# Variants of a nanobody against the small subunit of nitrite reductase

The target is the nitrite reductase (NADH) small subunit from Actinomycetes, or possibly one domain of it.

Target sequence: MITITEPVAARTWIPVCRLDDLEPGWGEAALIIDDHGAPAQVALFRLDDDNVYATSNTDPHTGAEVMARGIVGSRGDAPTVASPLHKEIYDLRTGAGLTDPELALRSYPVRLTDGTVELGLD

Starting nanobody, numbered sequentially along the chain: EVQLLESGGGEVQPGGSLRLSCAASGFAVSTSLMSWYRQAPGKQREWVSTITAGGNTYYAESVKGRFTISRDNAKNTLYLQMSSLRAEDTAVYYCAKPKILIMSLGRVTPIDTYWGQGTLVTVKP

Every structure and every effect on binding described here is a computer prediction, not a measurement.

1. How would you rate I100P, in the binder's CDR3: does it help, hurt or make no difference? It hurts predicted binding badly. Ile100 only grazes the target's Ile14, Ile32, Ile33 and Asp34, yet with proline the binder has no reliable placement. Proline restricts the backbone and lacks an amide hydrogen, so it may distort the loop where the neighbouring Leu101 hydrogen-bonds to the backbone of target Ile33.

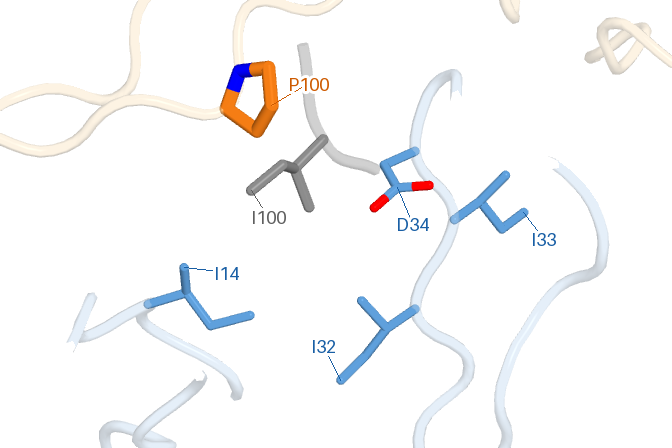
I100P overlaid on the earlier pose, with the old side chain gray, the new one orange and target Ile14, Ile32, Ile33 and Asp34 blue. Dashes in these pictures mark polar contacts in a single prediction; a bond that most other predictions lack is treated as absent in the text.

2. Is L105W, further along CDR3, a neutral change for binding? No, it is predicted to be beneficial, and it is carried forward. Leu105 rests against the target's Cys17, Asp21 and Glu28. Tryptophan keeps those partners, reaches Leu22, Ala30 and Leu44, and hydrogen-bonds to the Asp21 backbone. Its broad ring probably covers a patch that leucine only partly fills. Nearby, binder Ser104 gains a hydrogen bond to the backbone of target Ala29, while binder Ile102 loses contact with target Ile14.

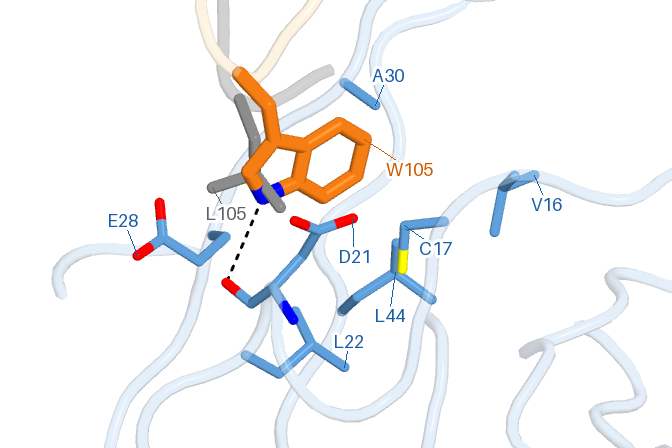
L105W among target Cys17, Asp21, Leu22, Glu28, Ala30 and Leu44.

3. Would you say that the mutant with I100L and W105I outperforms the best design so far? No, it is predicted to fall far short. Leu100 adds target Ile32 and Asp34 to the existing Ile14 contact, but Ile105 retains only target Asp21 and Glu28 and lacks the ring's hydrogen bond. Losing tryptophan is a plausible cause, though the two edits cannot be separated.

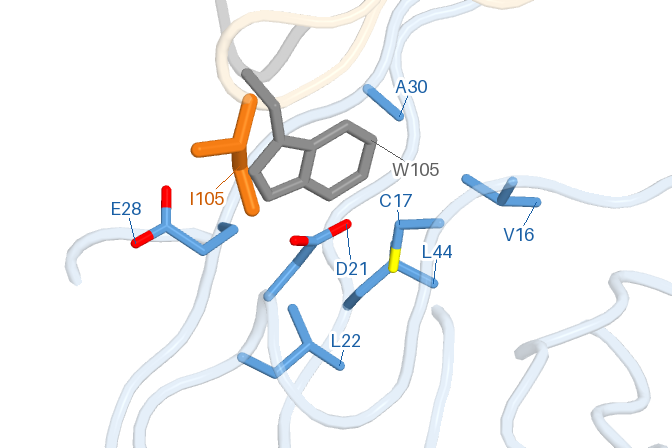
W105I among target Cys17, Asp21, Leu22, Glu28, Ala30 and Leu44.

4. Does M103L, in CDR3, help, hurt or leave things level? It hurts the computed binding. Both residues form a backbone hydrogen bond with target Leu31 and lie against Leu31 and Ile33, so the contacts do not explain the loss. Perhaps flexible, unbranched methionine fits this surface more comfortably.

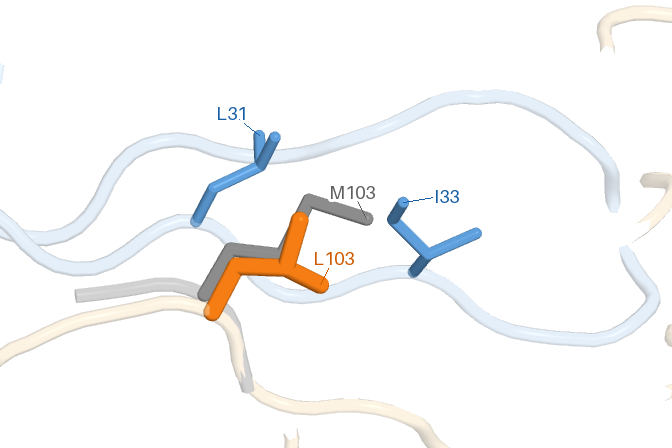
M103L beside target Leu31 and Ile33.

5. Is it neutral to combine S32N in CDR1 with R107Y in CDR3? No, the pair is predicted to be very detrimental, leaving no trustworthy model of the complex. Beforehand, Ser32 just brushes target Asp35, while Arg107 forms a salt bridge with target Asp21. Tyrosine cannot supply that positive charge, but this mutant alone cannot tell us which edit is responsible.

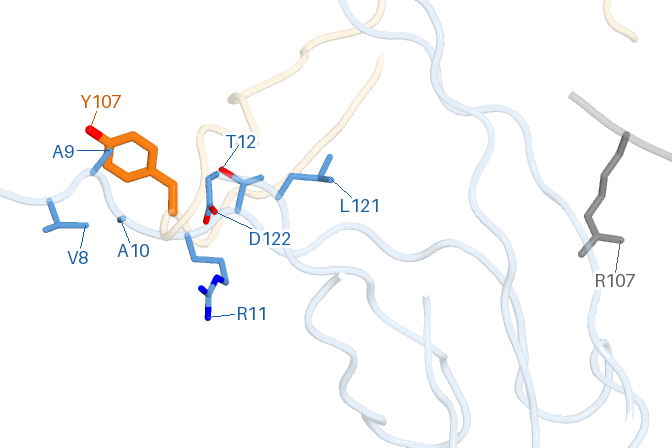
R107Y overlaid on the earlier pose, with target Val8 through Thr12, Leu121 and Asp122.

6. Does S32N by itself outperform the best design so far? No, its predicted binding is on par, and serine stays. Asparagine also only skims target Asp35. That aspartate loses its salt bridge with binder Lys97 and its hydrogen bond with binder Leu33, but gains packing with Leu33 and a backbone hydrogen bond with binder Lys99. Since S32N is tolerated, R107Y becomes the likelier cause of the previous loss.

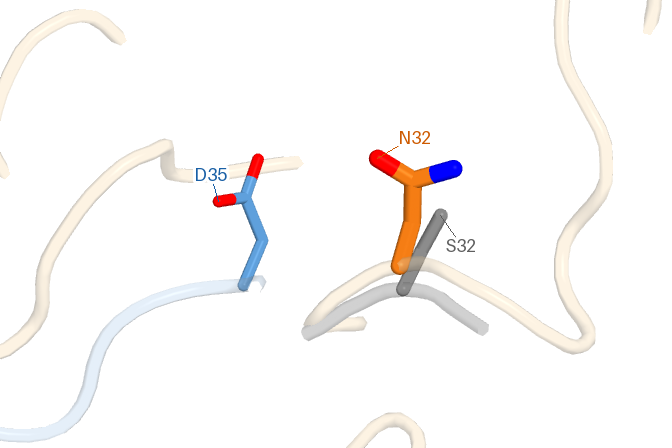
S32N beside target Asp35.

7. What is your call on W105R: helpful, harmful or neutral? Harmful, according to the prediction. Arginine keeps the hydrogen bond to the backbone of target Asp21 and forms a salt bridge with Glu28, but gives up tryptophan's packing against Cys17, Leu22, Ala30 and Leu44. A matching charge apparently does not repay the loss of nonpolar coverage.

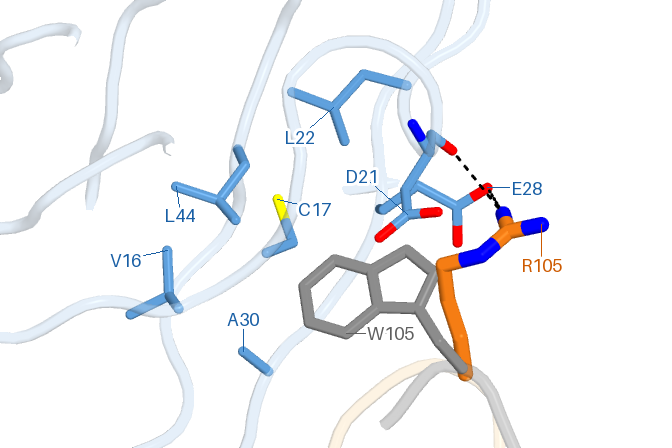
W105R among target Cys17, Asp21, Leu22, Glu28, Ala30 and Leu44.

8. Is I100G neutral as far as binding goes? No, it is expected to be highly detrimental. In the best design so far, Ile100 leans on target Ile14; with glycine, the binder cannot be positioned with confidence. Glycine loosens the backbone and proline constrains it, yet both fare badly, suggesting that the loop needs an aliphatic residue that supports an extended shape.

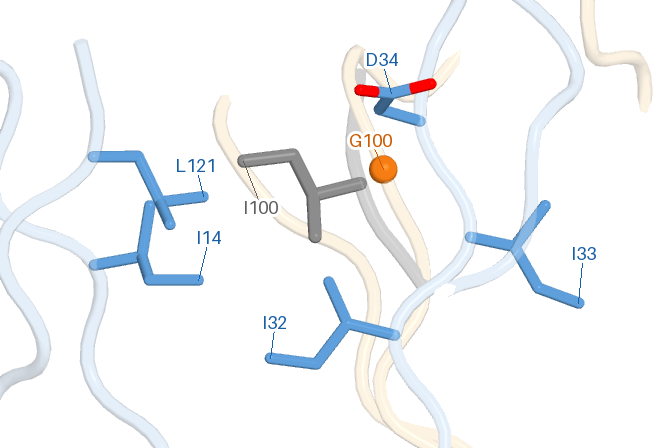
I100G near target Ile14, Ile32, Ile33, Asp34 and Leu121.

9. Is it fair to say that the I102T mutant beats the best design so far? No, it is predicted to do far worse. Binder Ile102 sits against target Val16, and the threonine version yields no dependable binding arrangement. Both side chains branch near the backbone, but threonine is smaller and carries a hydroxyl, which probably suits this greasy strand poorly.

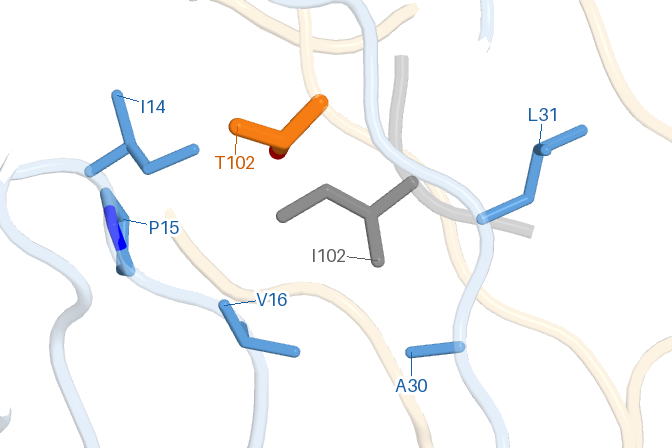
I102T near target Ile14, Pro15, Val16, Ala30 and Leu31.

10. How do you rate S32K together with L101T: better, worse or unchanged? Much worse in the prediction, with the binder's placement left uncertain. Ser32 has only a glancing contact with target Asp35, and Leu101 pairs with target Ile33 through the backbone. Threonine could in principle keep that bond, so the contacts offer no clear explanation, and neither edit can be singled out.

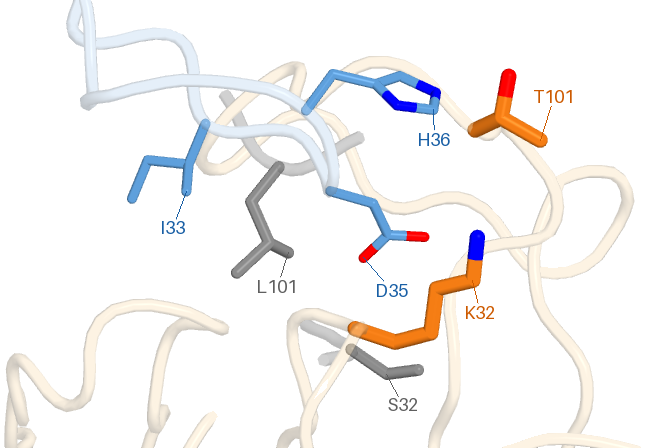
L101T and S32K overlaid on the earlier pose, with target Ile33, Asp35 and His36.

11. Is S104I, in CDR3, a neutral edit? No, it benefits predicted binding and is kept alongside Trp105. Serine hydrogen-bonds to the backbone of target Ala29 and touches Ala30; isoleucine keeps only the Ala30 contact. Elsewhere, binder Ile102 gains target Ile14 and Ile32, while binder Trp105 leaves Ala30. Target Asp35 trades its polar bonds to binder Leu33 and Lys97 for packing with Leu33. A nonpolar, strand-favoring residue may seat the loop well enough to outweigh the lost bonds.

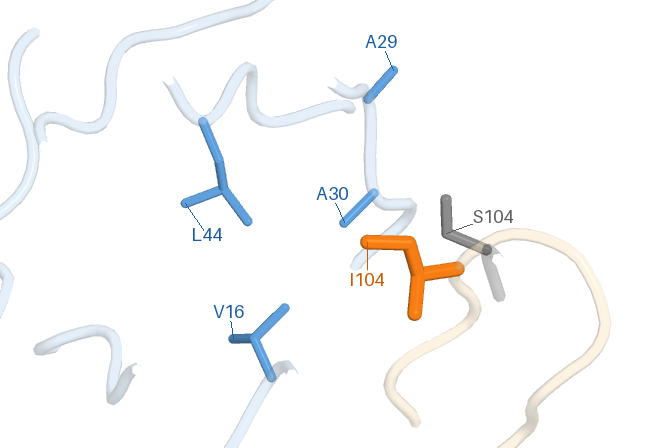
S104I near target Val16, Ala29, Ala30 and Leu44.

12. Does the mutant carrying I100V and I104V outperform the best design so far? No, it is computed to underperform. Val100 keeps target Ile14 and adds Leu121, and Val104 still meets target Ala30, so no lost partner accounts for the result. Each edit removes one carbon, which may loosen the fit at either site or both.

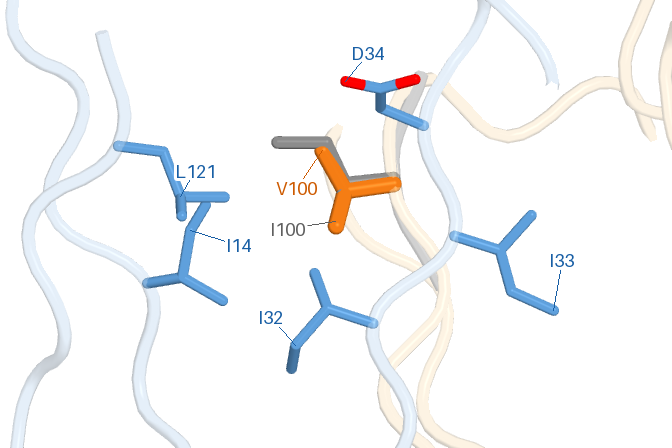
I100V near target Ile14, Ile32, Ile33, Asp34 and Leu121.

13. Will L33R, in CDR1, help, hurt or do neither? It hurts predicted binding severely, and no convincing complex emerges. The binder's Leu33 lies across the target's Ile33, Asp34 and Asp35. Arginine might seem a good match for two aspartates, but this spot appears to need compact, nonpolar packing more than a long, charged side chain.

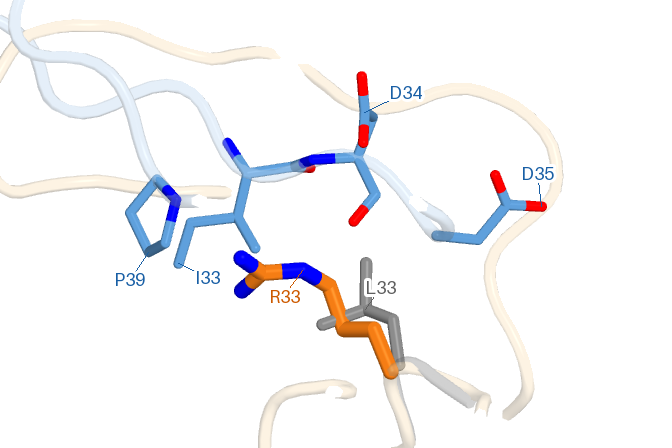
L33R overlaid on the earlier pose, with target Ile33, Asp34, Asp35 and Pro39.

14. Are T52D in CDR2 and L101V in CDR3 neutral when made together? No, they are predicted to be beneficial, and both are carried forward. Thr52 presses against target Ile33, whereas Asp52 only lightly meets Ile33 and Pro39. Val101 preserves leucine's backbone hydrogen bond with target Ile33. Valine's preference for extended strands could steady that pairing, but the contacts show no obvious gain, and neither edit is tested alone.

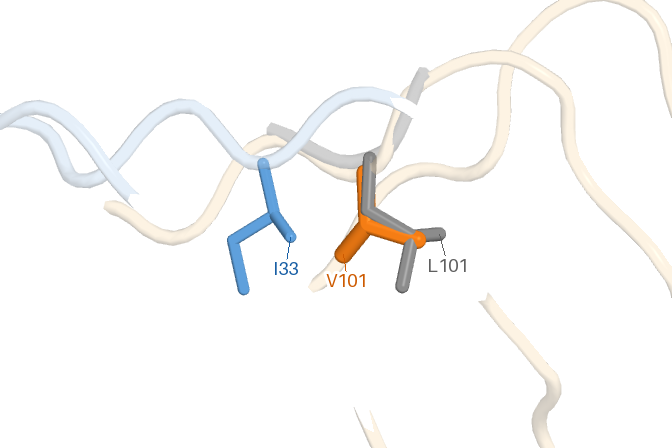
L101V beside target Ile33.

15. Can we say that M103F with W105L improves on the best design so far? No, modelled binding is about level, and neither edit is kept. Phe103 retains methionine's contacts with target Leu31 and Ile33. Leu105 loses target Cys17 and Leu22, along with the hydrogen bond that tryptophan now makes to Glu28, but binder Ile104 picks up Cys17 and Glu28. That neighbour, or the new phenylalanine, may compensate for the smaller residue.

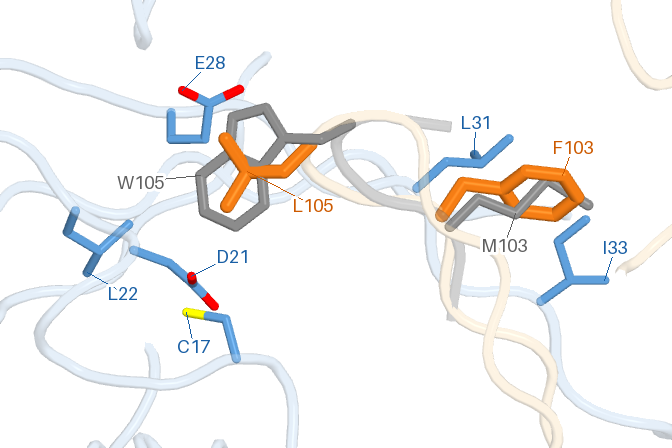
M103F and W105L with target Cys17, Asp21, Leu22, Glu28, Leu31 and Ile33.

16. How would you judge V101I with I102V: a help, a hindrance or neutral? The pair is predicted to be neutral, so the best design so far stands. Ile101 keeps the backbone bond to target Ile33 and adds packing there. Val102 holds target Val16 and Ile32 but releases Ile14, which binder Ile111 now touches. These small gains and losses may cancel.

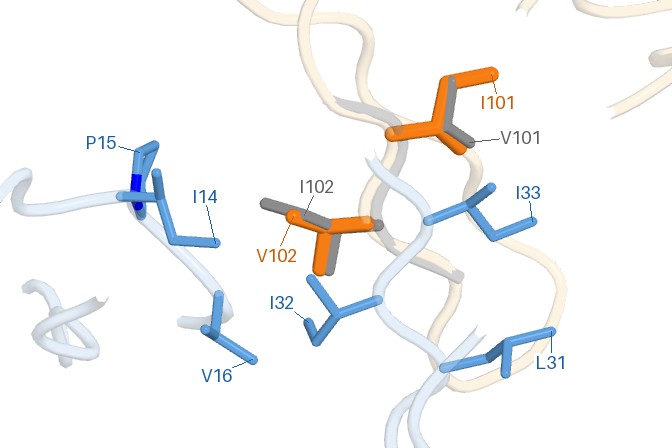
V101I and I102V with target Ile14, Val16, Ile32 and Ile33.

The best design overall is mutant 14, which carries T52D, L101V, S104I and L105W. It is predicted to bind far better than the starting nanobody, and its interface is modelled with confidence.

Final sequence: EVQLLESGGGEVQPGGSLRLSCAASGFAVSTSLMSWYRQAPGKQREWVSTIDAGGNTYYAESVKGRFTISRDNAKNTLYLQMSSLRAEDTAVYYCAKPKIVIMIWGRVTPIDTYWGQGTLVTVKP

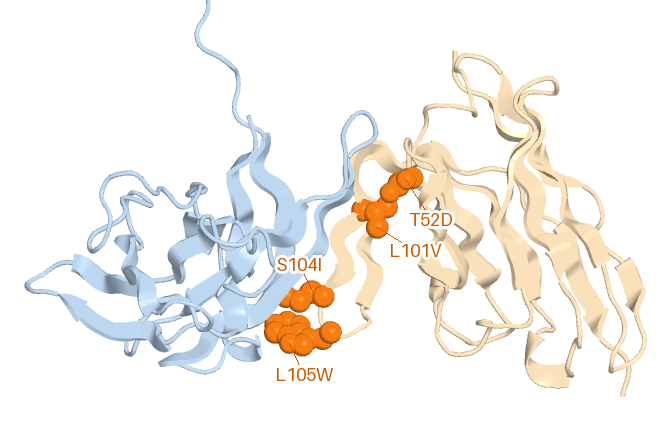
The whole final complex, with the target pale blue, the binder pale orange and the side chains changed by T52D, L101V, S104I and L105W as orange spheres.

What, then, does this target want from a binder? The predictions favor an extended, largely nonpolar CDR3 whose Lys99, Val101 and Met103 pair through the backbone with the target's Asp35, Ile33 and Leu31. Along this stretch they favor isoleucine at binder positions 100, 102 and 104, covering target Ile14, Val16, Ile32 and Ala30. Methionine is preferred to leucine at 103, and Val101 is favored in combination with Asp52. Tryptophan suits position 105, where it spans target Cys17, Asp21, Leu22 and Glu28, although Leu105 with Phe103 does about as well in the final background. On the flanks, the predictions support keeping the binder's nonpolar Leu33 against target residues 33 to 35, and probably the positive charge of Arg107 opposite target Asp21.

They argue against proline or glycine at binder position 100, polar threonine at 102, and shortening both 100 and 104 to valine. They also disfavor arginine at 33 or 105: even beside the target's acidic residues, nonpolar packing at those positions is expected to serve binding better than added charge.